# Design review: an antibody Fv against oncomodulin

The binder covered a largely acidic surface of oncomodulin, a small calcium-binding protein, made up mainly of one helix and the loop following it. All structures and binding outcomes here were computed, not measured.

Target sequence: MSITDILSADDIAAALQECQDPDTFEPQKFFQTSGLSKMSASQLKDIFQFIDNDQSGYLDEDELKYFLQRFQSDARELTESETKSLMDAADNDGDGKIGADEFQEMVHS

Starting design: VH: QVQLVQSGAEVKKPGASVKVSCKASGYTSTDAFMHWVRQAPGQGLEWMGRISVDVGVTKYAPRLQDRVTMTRDTSTSTVYMELSSLRSEDTAVYYCARSEYGEGAGMPVWGQGTTVTVSS VL: DVVMTQSPLSLPVTLGQPASISCKSSQSLAREGRDTHLNWFQQRPGQSPRRLIYKVSNRDSGVPDRFSGSGSGTDFTLKISRVEAEDVGVYYCMQGIHLPYTFGQGTRLEIK

Predicted complex (target, then binder):
Amino acid sequence: MSITDILSADDIAAALQECQDPDTFEPQKFFQTSGLSKMSASQLKDIFQFIDNDQSGYLDEDELKYFLQRFQSDARELTESETKSLMDAADNDGDGKIGADEFQEMVHS
Amino acid sequence: QVQLVQSGAEVKKPGASVKVSCKASGYTSTDAFMHWVRQAPGQGLEWMGRISVDVGVTKYAPRLQDRVTMTRDTSTSTVYMELSSLRSEDTAVYYCARSEYGEGAGMPVWGQGTTVTVSS
Amino acid sequence: DVVMTQSPLSLPVTLGQPASISCKSSQSLAREGRDTHLNWFQQRPGQSPRRLIYKVSNRDSGVPDRFSGSGSGTDFTLKISRVEAEDVGVYYCMQGIHLPYTFGQGTRLEIK
């Protein structure tokens, strides 16, 4: 599937523009502007599978670094600080992995 | 190995706040979570929240989120837990505990505990 | 919140005999491709909790091999093969997967 089957391309572009500079990514603001915060649990599960590039069932720090690029391929990488902050906010058990349920909880928090 | 040393006992009146410190010594990295767990007299253990030492991201137990604040000072390897609007039921021993990032929330290392007594 | 229910809550045991403590979670702690962070702690009288077991069955450093953990899903067990006098205290299970992390009520082990 394409991410624009679920999210508006205009909303994605707006969300990416809001955090285009390093260390300006704010997860909750991104989720609101991109439209992720309005998605159902089923839609977020589909988006998670799209973001989970290697289909391992979880996102680790190496994958999370490229989070923005899953929405637009030429987007910047997250900084090390942004990646760690996003991981720590979502990784409920502290094992360095984000599952589909943890992703959904973070988006709707 | 890593040791956690907590600040001393506190006696408070209802409505006050308390701030307990937890200093890590020995070999330590900032790639860790510090947890706070409390135990009322004769009762079990209650997880209060955690803070990531490196970036300061916090997660609080919902029952306490309106009253608890956790902070850290990486230059002194110290984390703090502040509990406001104290009530008599907040009388407990407050423990800090450490888990390493990526190893899960098992809390292998605990502080000695800080007794907080709330009495009128 | 995930409720962790221990049984028995009071466990009198004769020295040298085995002991078994049950811990049941209100929802499955199993996850595809990820560890089950089910932990056991011992709290001796007047002391801080001490971790005994992590990830269901792994003994922490310095924990005697008479302690073992097992289980999956919702049902977990801590066993002591031969109880010694130093084992007196309260034992807690804890799930470290779902926020807030939650402990069982505790099992008081005593020598009878």

HC and LC mark the binder's heavy and light chains, each numbered sequentially; residues without a chain label belong to oncomodulin. Initially, HC CDR2 lay along the helix from Lys84 to Ala89, while HC CDR3 and the LC met the loop around Asn92, Asp93 and Gly94.

## 1. HC G102D and LC I97Q

Once HC G102D and LC I97Q were introduced, the Fv was predicted to bind about as before. HC Asp102 kept glycine's backbone hydrogen bond to Gly94, which needs no side chain, and LC residue 97 only grazed Asn92 and Asp93 in either form. Neither change was kept.

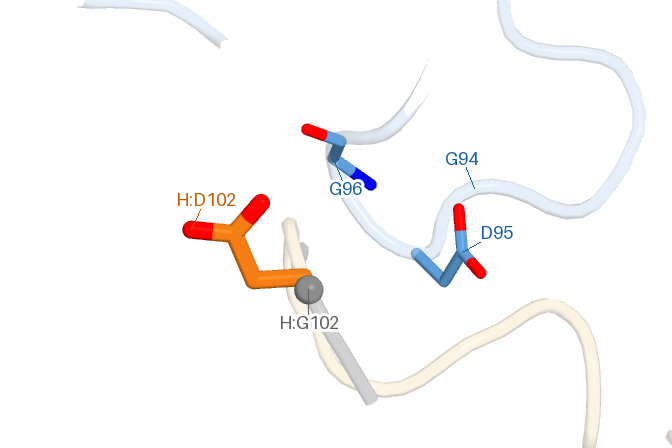
HC G102D beside Gly94, Asp95 and Gly96, with the old side chain gray, the new one orange and target residues blue. Throughout, dashed lines are the polar contacts of just the one model drawn; the text goes by what most predictions agree on, which may be fewer bonds.

## 2. HC R50Y

With HC R50Y in place, predicted binding fell far below that of the starting design. In CDR2, HC Arg50 had hydrogen-bonded to the backbone of Asp88, Asp91 and Asn92, spanning helix and loop. Tyrosine's single hydroxyl probably could not replace that network, though the variant gave no reliable pose to inspect.

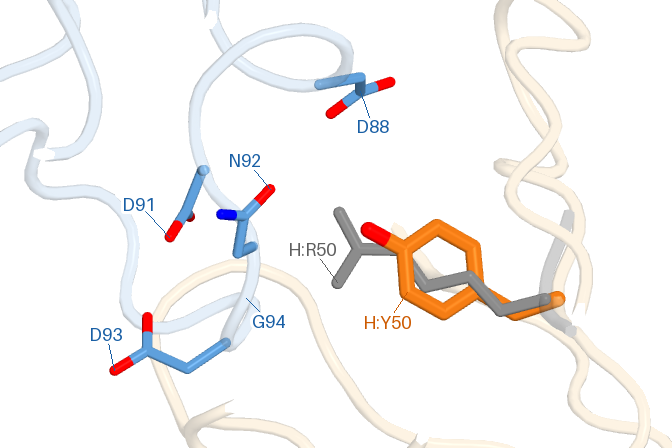
HC R50Y with Asp88, Asp91 and Asn92.

## 3. HC K59V

Once HC K59V was made, the modelled grip was far looser than that of the best design so far. HC Lys59, in CDR2, had rested against Ala89 and hydrogen-bonded to its backbone. The variant could not be placed confidently, perhaps because valine lacks both the reach and the donor group.

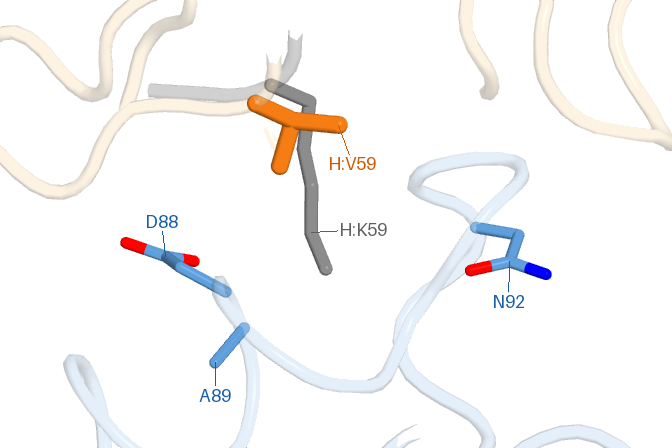
HC K59V near Asp88, Ala89 and Asn92.

## 4. HC V57G and LC I97L

Together, HC V57G and LC I97L made predicted binding much worse, leaving no dependable pose. HC Val57 had covered Ser85, Asp88 and Ala89, whereas LC Ile97 was peripheral. Lost packing on the helix seemed the likelier cause, but neither change was tested alone.

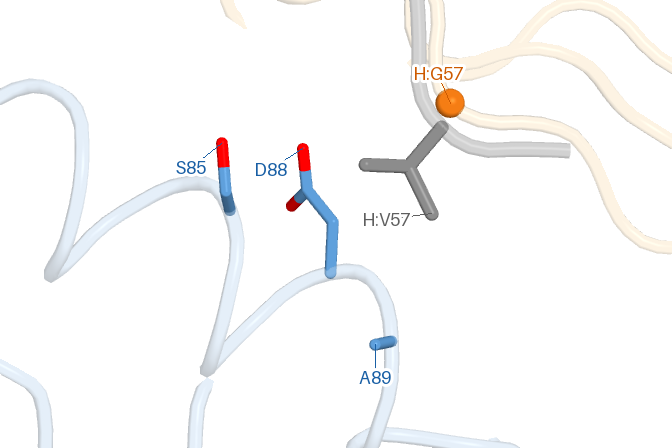
HC V57G facing Ser85, Asp88 and Ala89.

## 5. LC R34Y

With LC R34Y, binding was expected to be comparable, and the change was not kept. In CDR1, LC Arg34 had formed salt bridges with Asp93, Asp95 and Glu102, besides packing against Lys97 and bonding to its backbone. The tyrosine variant sat differently, touching Gln49, Gln55 and Gly57 and hydrogen-bonding to Asp52. The tie therefore did not show that arginine was dispensable at the original site.

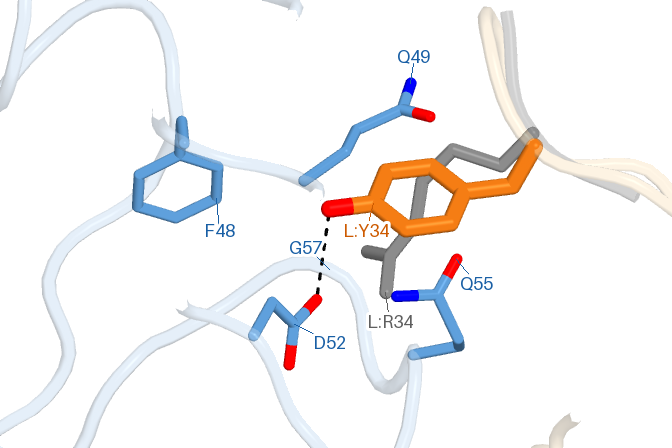
LC R34Y near Gln49, Asp52, Gln55 and Gly57, with the old binder overlaid on the new pose.

## 6. HC R50N

For the HC R50N variant, computed affinity dropped steeply relative to the best design so far. No trustworthy pose emerged. Asparagine can donate hydrogen bonds, but was probably too short to bridge Asp88, Asp91 and Asn92 as arginine had.

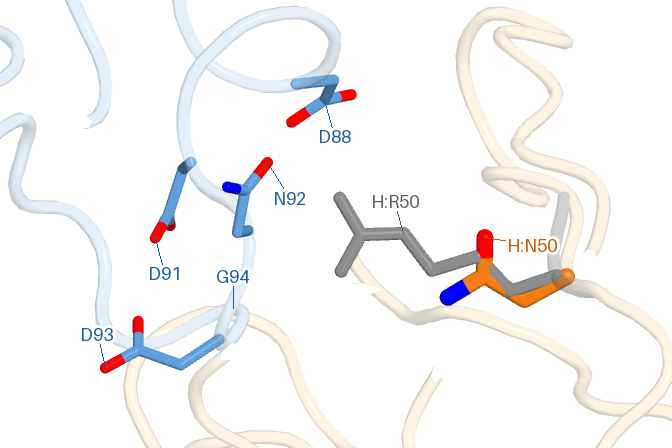
HC R50N, overlaid on the earlier pose, with Asp88, Asp91 and Asn92.

## 7. HC D54S

Once HC D54S was introduced, the Fv was predicted to bind about as tightly as before. This CDR2 position gave up a salt bridge to Lys84, and serine merely brushed Lys84 and Asp88. The bridge apparently offered little net benefit, but the aspartate stayed.

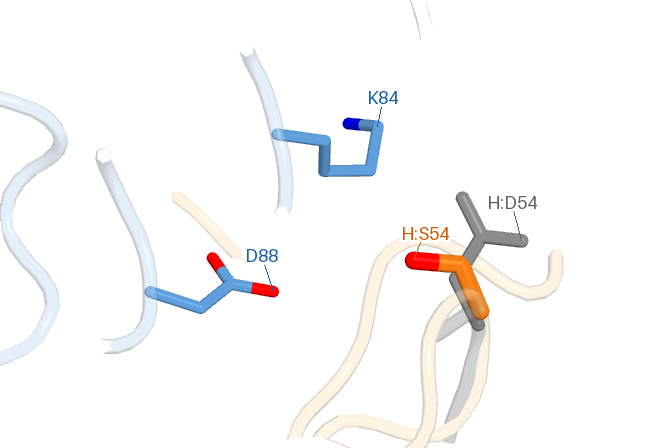
HC D54S beside Lys84 and Asp88.

## 8. HC G104R

With HC G104R in place, modelled binding fell. In CDR3, glycine's backbone hydrogen bond to Gly94 gave way to glancing contact with Asp93 and Gly94. HC Ala105 gained packing against Asp93, but LC Tyr101 lost its packing against Asn92. Despite a charge suited to the acidic loop, arginine may have disturbed the close backbone fit.

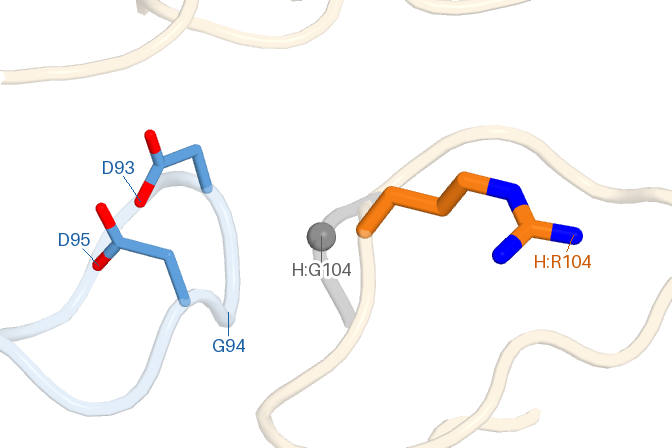
HC G104R near Asp93, Gly94 and Asp95.

## 9. HC V55Y

Once HC V55Y was made, the predicted grip roughly matched that of the best design so far. Packing at this CDR2 position shifted along the helix from Lys84 and Ser85 to Ser81 and Lys84. The ring seemed to trade one contact for another, and was not kept.

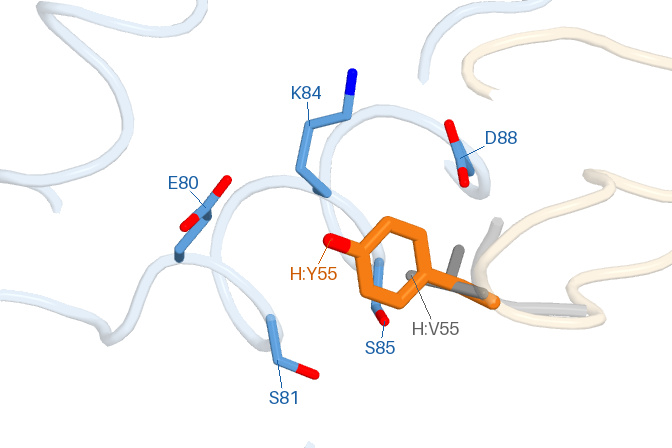
HC V55Y alongside Ser81, Lys84 and Ser85.

## 10. HC Y101L and LC L99D

HC Y101L with LC L99D made the Fv bind worse in the prediction, and its pose was uncertain. In the two CDR3 loops, HC Tyr101 had lain against Lys84, Met87 and Gly96, and LC Leu99 against Asn92. Lost packing or a new negative charge near the acidic loop could have been responsible; the pairing left this open.

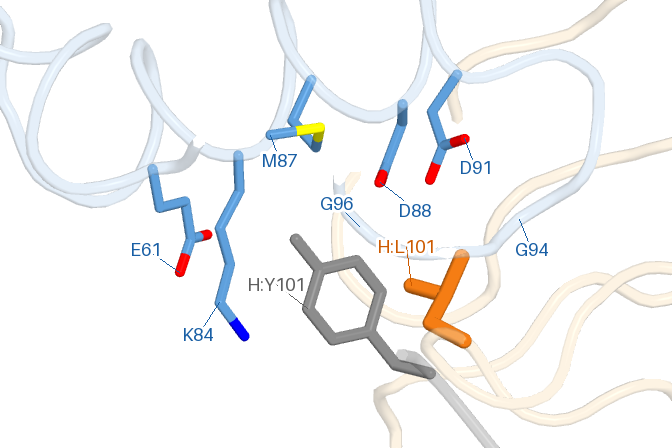
HC Y101L with Lys84, Met87 and Gly96.

## 11. HC V57M and HC G104R

With HC V57M and HC G104R, binding was expected to be far poorer, and no pose was convincing. HC G104R alone had cost a bond to Gly94 and done less harm. Methionine thus probably added damage, perhaps by fitting poorly where compact valine had met Ser85, Asp88 and Ala89.

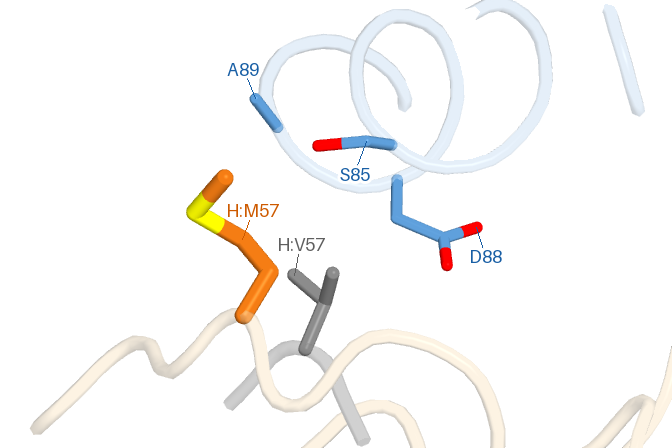
HC V57M facing Ser85, Asp88 and Ala89.

## 12. HC D31E and LC Y101R

For the variant combining HC D31E and LC Y101R, predicted affinity fell sharply. HC Asp31, in CDR1, had formed a salt bridge with Lys84, while LC Tyr101, in CDR3, had packed against Asn92 and hydrogen-bonded to its backbone. Replacing tyrosine was chemically more drastic, but without separate tests or a reliable pose, the cause stayed unresolved.

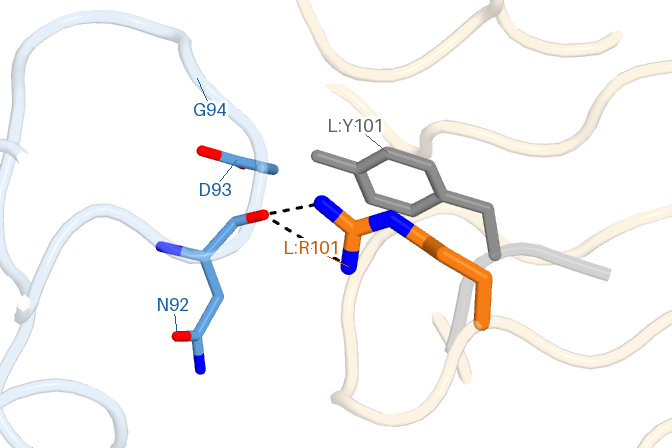
LC Y101R beside Asn92, Asp93 and Gly94.

## 13. HC R50H

Once HC R50H was introduced, the Fv was predicted to bind far more loosely, with no settled pose. Like tyrosine and asparagine, histidine lacks arginine's long reach and spread of donors, which the backbone of Asp88, Asp91 and Asn92 seemed to require. The starting sequence remained the best design so far.

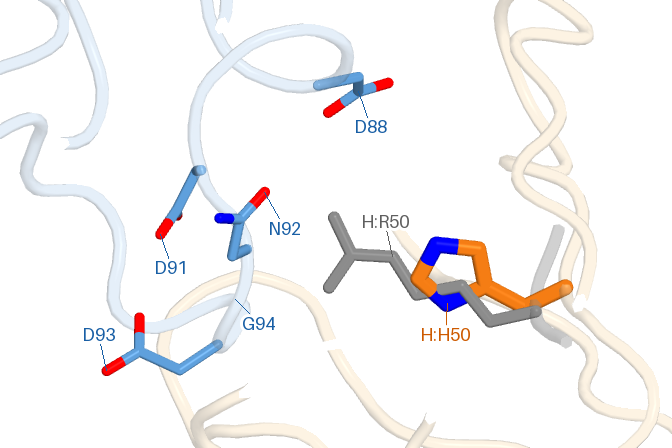
HC R50H with Asp88, Asp91 and Asn92.

## 14. HC Y101R

With HC Y101R in place, predicted binding rose. Tyrosine's packing against Lys84, Met87 and Gly96 was exchanged for a salt bridge to Asp88. That bridge apparently outweighed two new close approaches of like charges, HC Arg101 to Lys84 and HC Asp54 to Asp88. The change was carried forward.

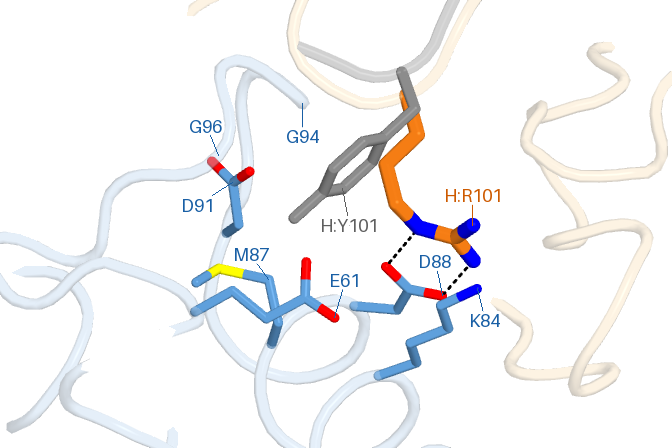
HC Y101R among Lys84, Met87, Asp88 and Gly96.

## 15. HC V55E and HC A105S

Once HC V55E and HC A105S were made, the modelled grip was tighter than that of the best design so far. HC Glu55 kept valine's packing against Lys84, added packing against Ser81, and hydrogen-bonded to Ser81 and Ser85, whose hydroxyls suit a carboxylate. In CDR3, HC Ser105 retained the backbone bond to Asp93 and also packed against it. Both changes were kept, though neither could be credited separately.

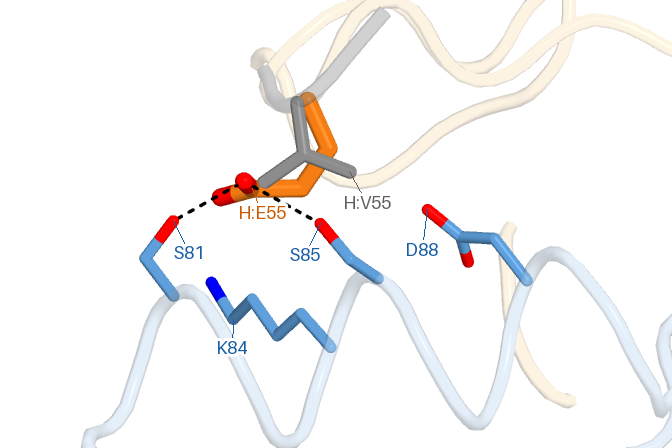
HC V55E alongside Ser81, Lys84 and Ser85.

## 16. HC R101Y and HC S105A

For the variant with HC R101Y and HC S105A, computed affinity fell relative to the best design so far. Tyrosine packed against Met87 and Gly96 but forfeited the Asp88 salt bridge, and alanine kept only the backbone bond to Asp93. HC Glu103 lost its backbone bond to Gly94, while HC Asp31 regained a bridge to Lys84. The result fitted the earlier benefit of arginine without isolating either reversal, and neither was kept.

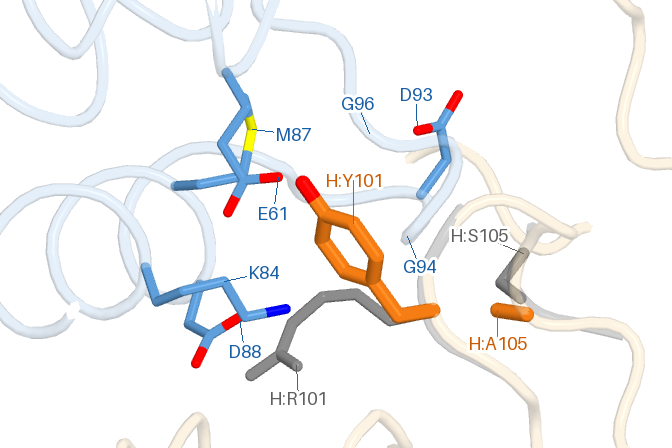
HC R101Y and HC S105A with Met87, Asp88, Asp93 and Gly96.

## The final design and what oncomodulin favored

The best design overall carried HC V55E, HC Y101R and HC A105S. It was predicted to bind far better than the start, with moderate confidence in its modelled interface.

Final design: VH: QVQLVQSGAEVKKPGASVKVSCKASGYTSTDAFMHWVRQAPGQGLEWMGRISVDEGVTKYAPRLQDRVTMTRDTSTSTVYMELSSLRSEDTAVYYCARSERGEGSGMPVWGQGTTVTVSS VL: DVVMTQSPLSLPVTLGQPASISCKSSQSLAREGRDTHLNWFQQRPGQSPRRLIYKVSNRDSGVPDRFSGSGSGTDFTLKISRVEAEDVGVYYCMQGIHLPYTFGQGTRLEIK

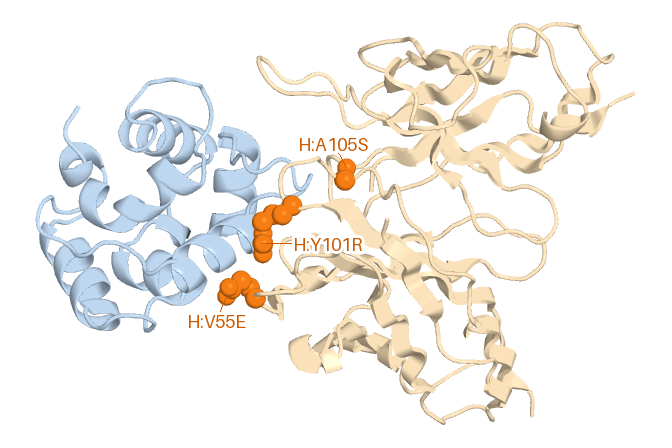
The final complex, with oncomodulin pale blue, the binder pale orange and the changed side chains as orange spheres.

Along the helix, the predictions favored arginine at HC 50 for backbone bonds reaching into the loop, lysine at HC 59 for Ala89, and arginine at HC 101 for Asp88. Paired changes gave less direct support for compact valine at HC 57 and glutamate at HC 55, facing Ser81 and Ser85.

At the loop, they favored a close backbone fit to Asp93 and Gly94, with glycine at HC 104 and possibly serine at HC 105. The best design also retained LC Leu99 and LC Tyr101 against Asn92, and LC Arg31 and LC Arg34 against the acidic residues, although their individual worth at this site was not established.

The predictions argued against replacing HC Arg50, shortening HC Lys59 to valine, or adding positive charge simply because the surface is acidic: a new arginine helped where it reached Asp88, but hurt where it displaced the backbone-bonded HC Gly104.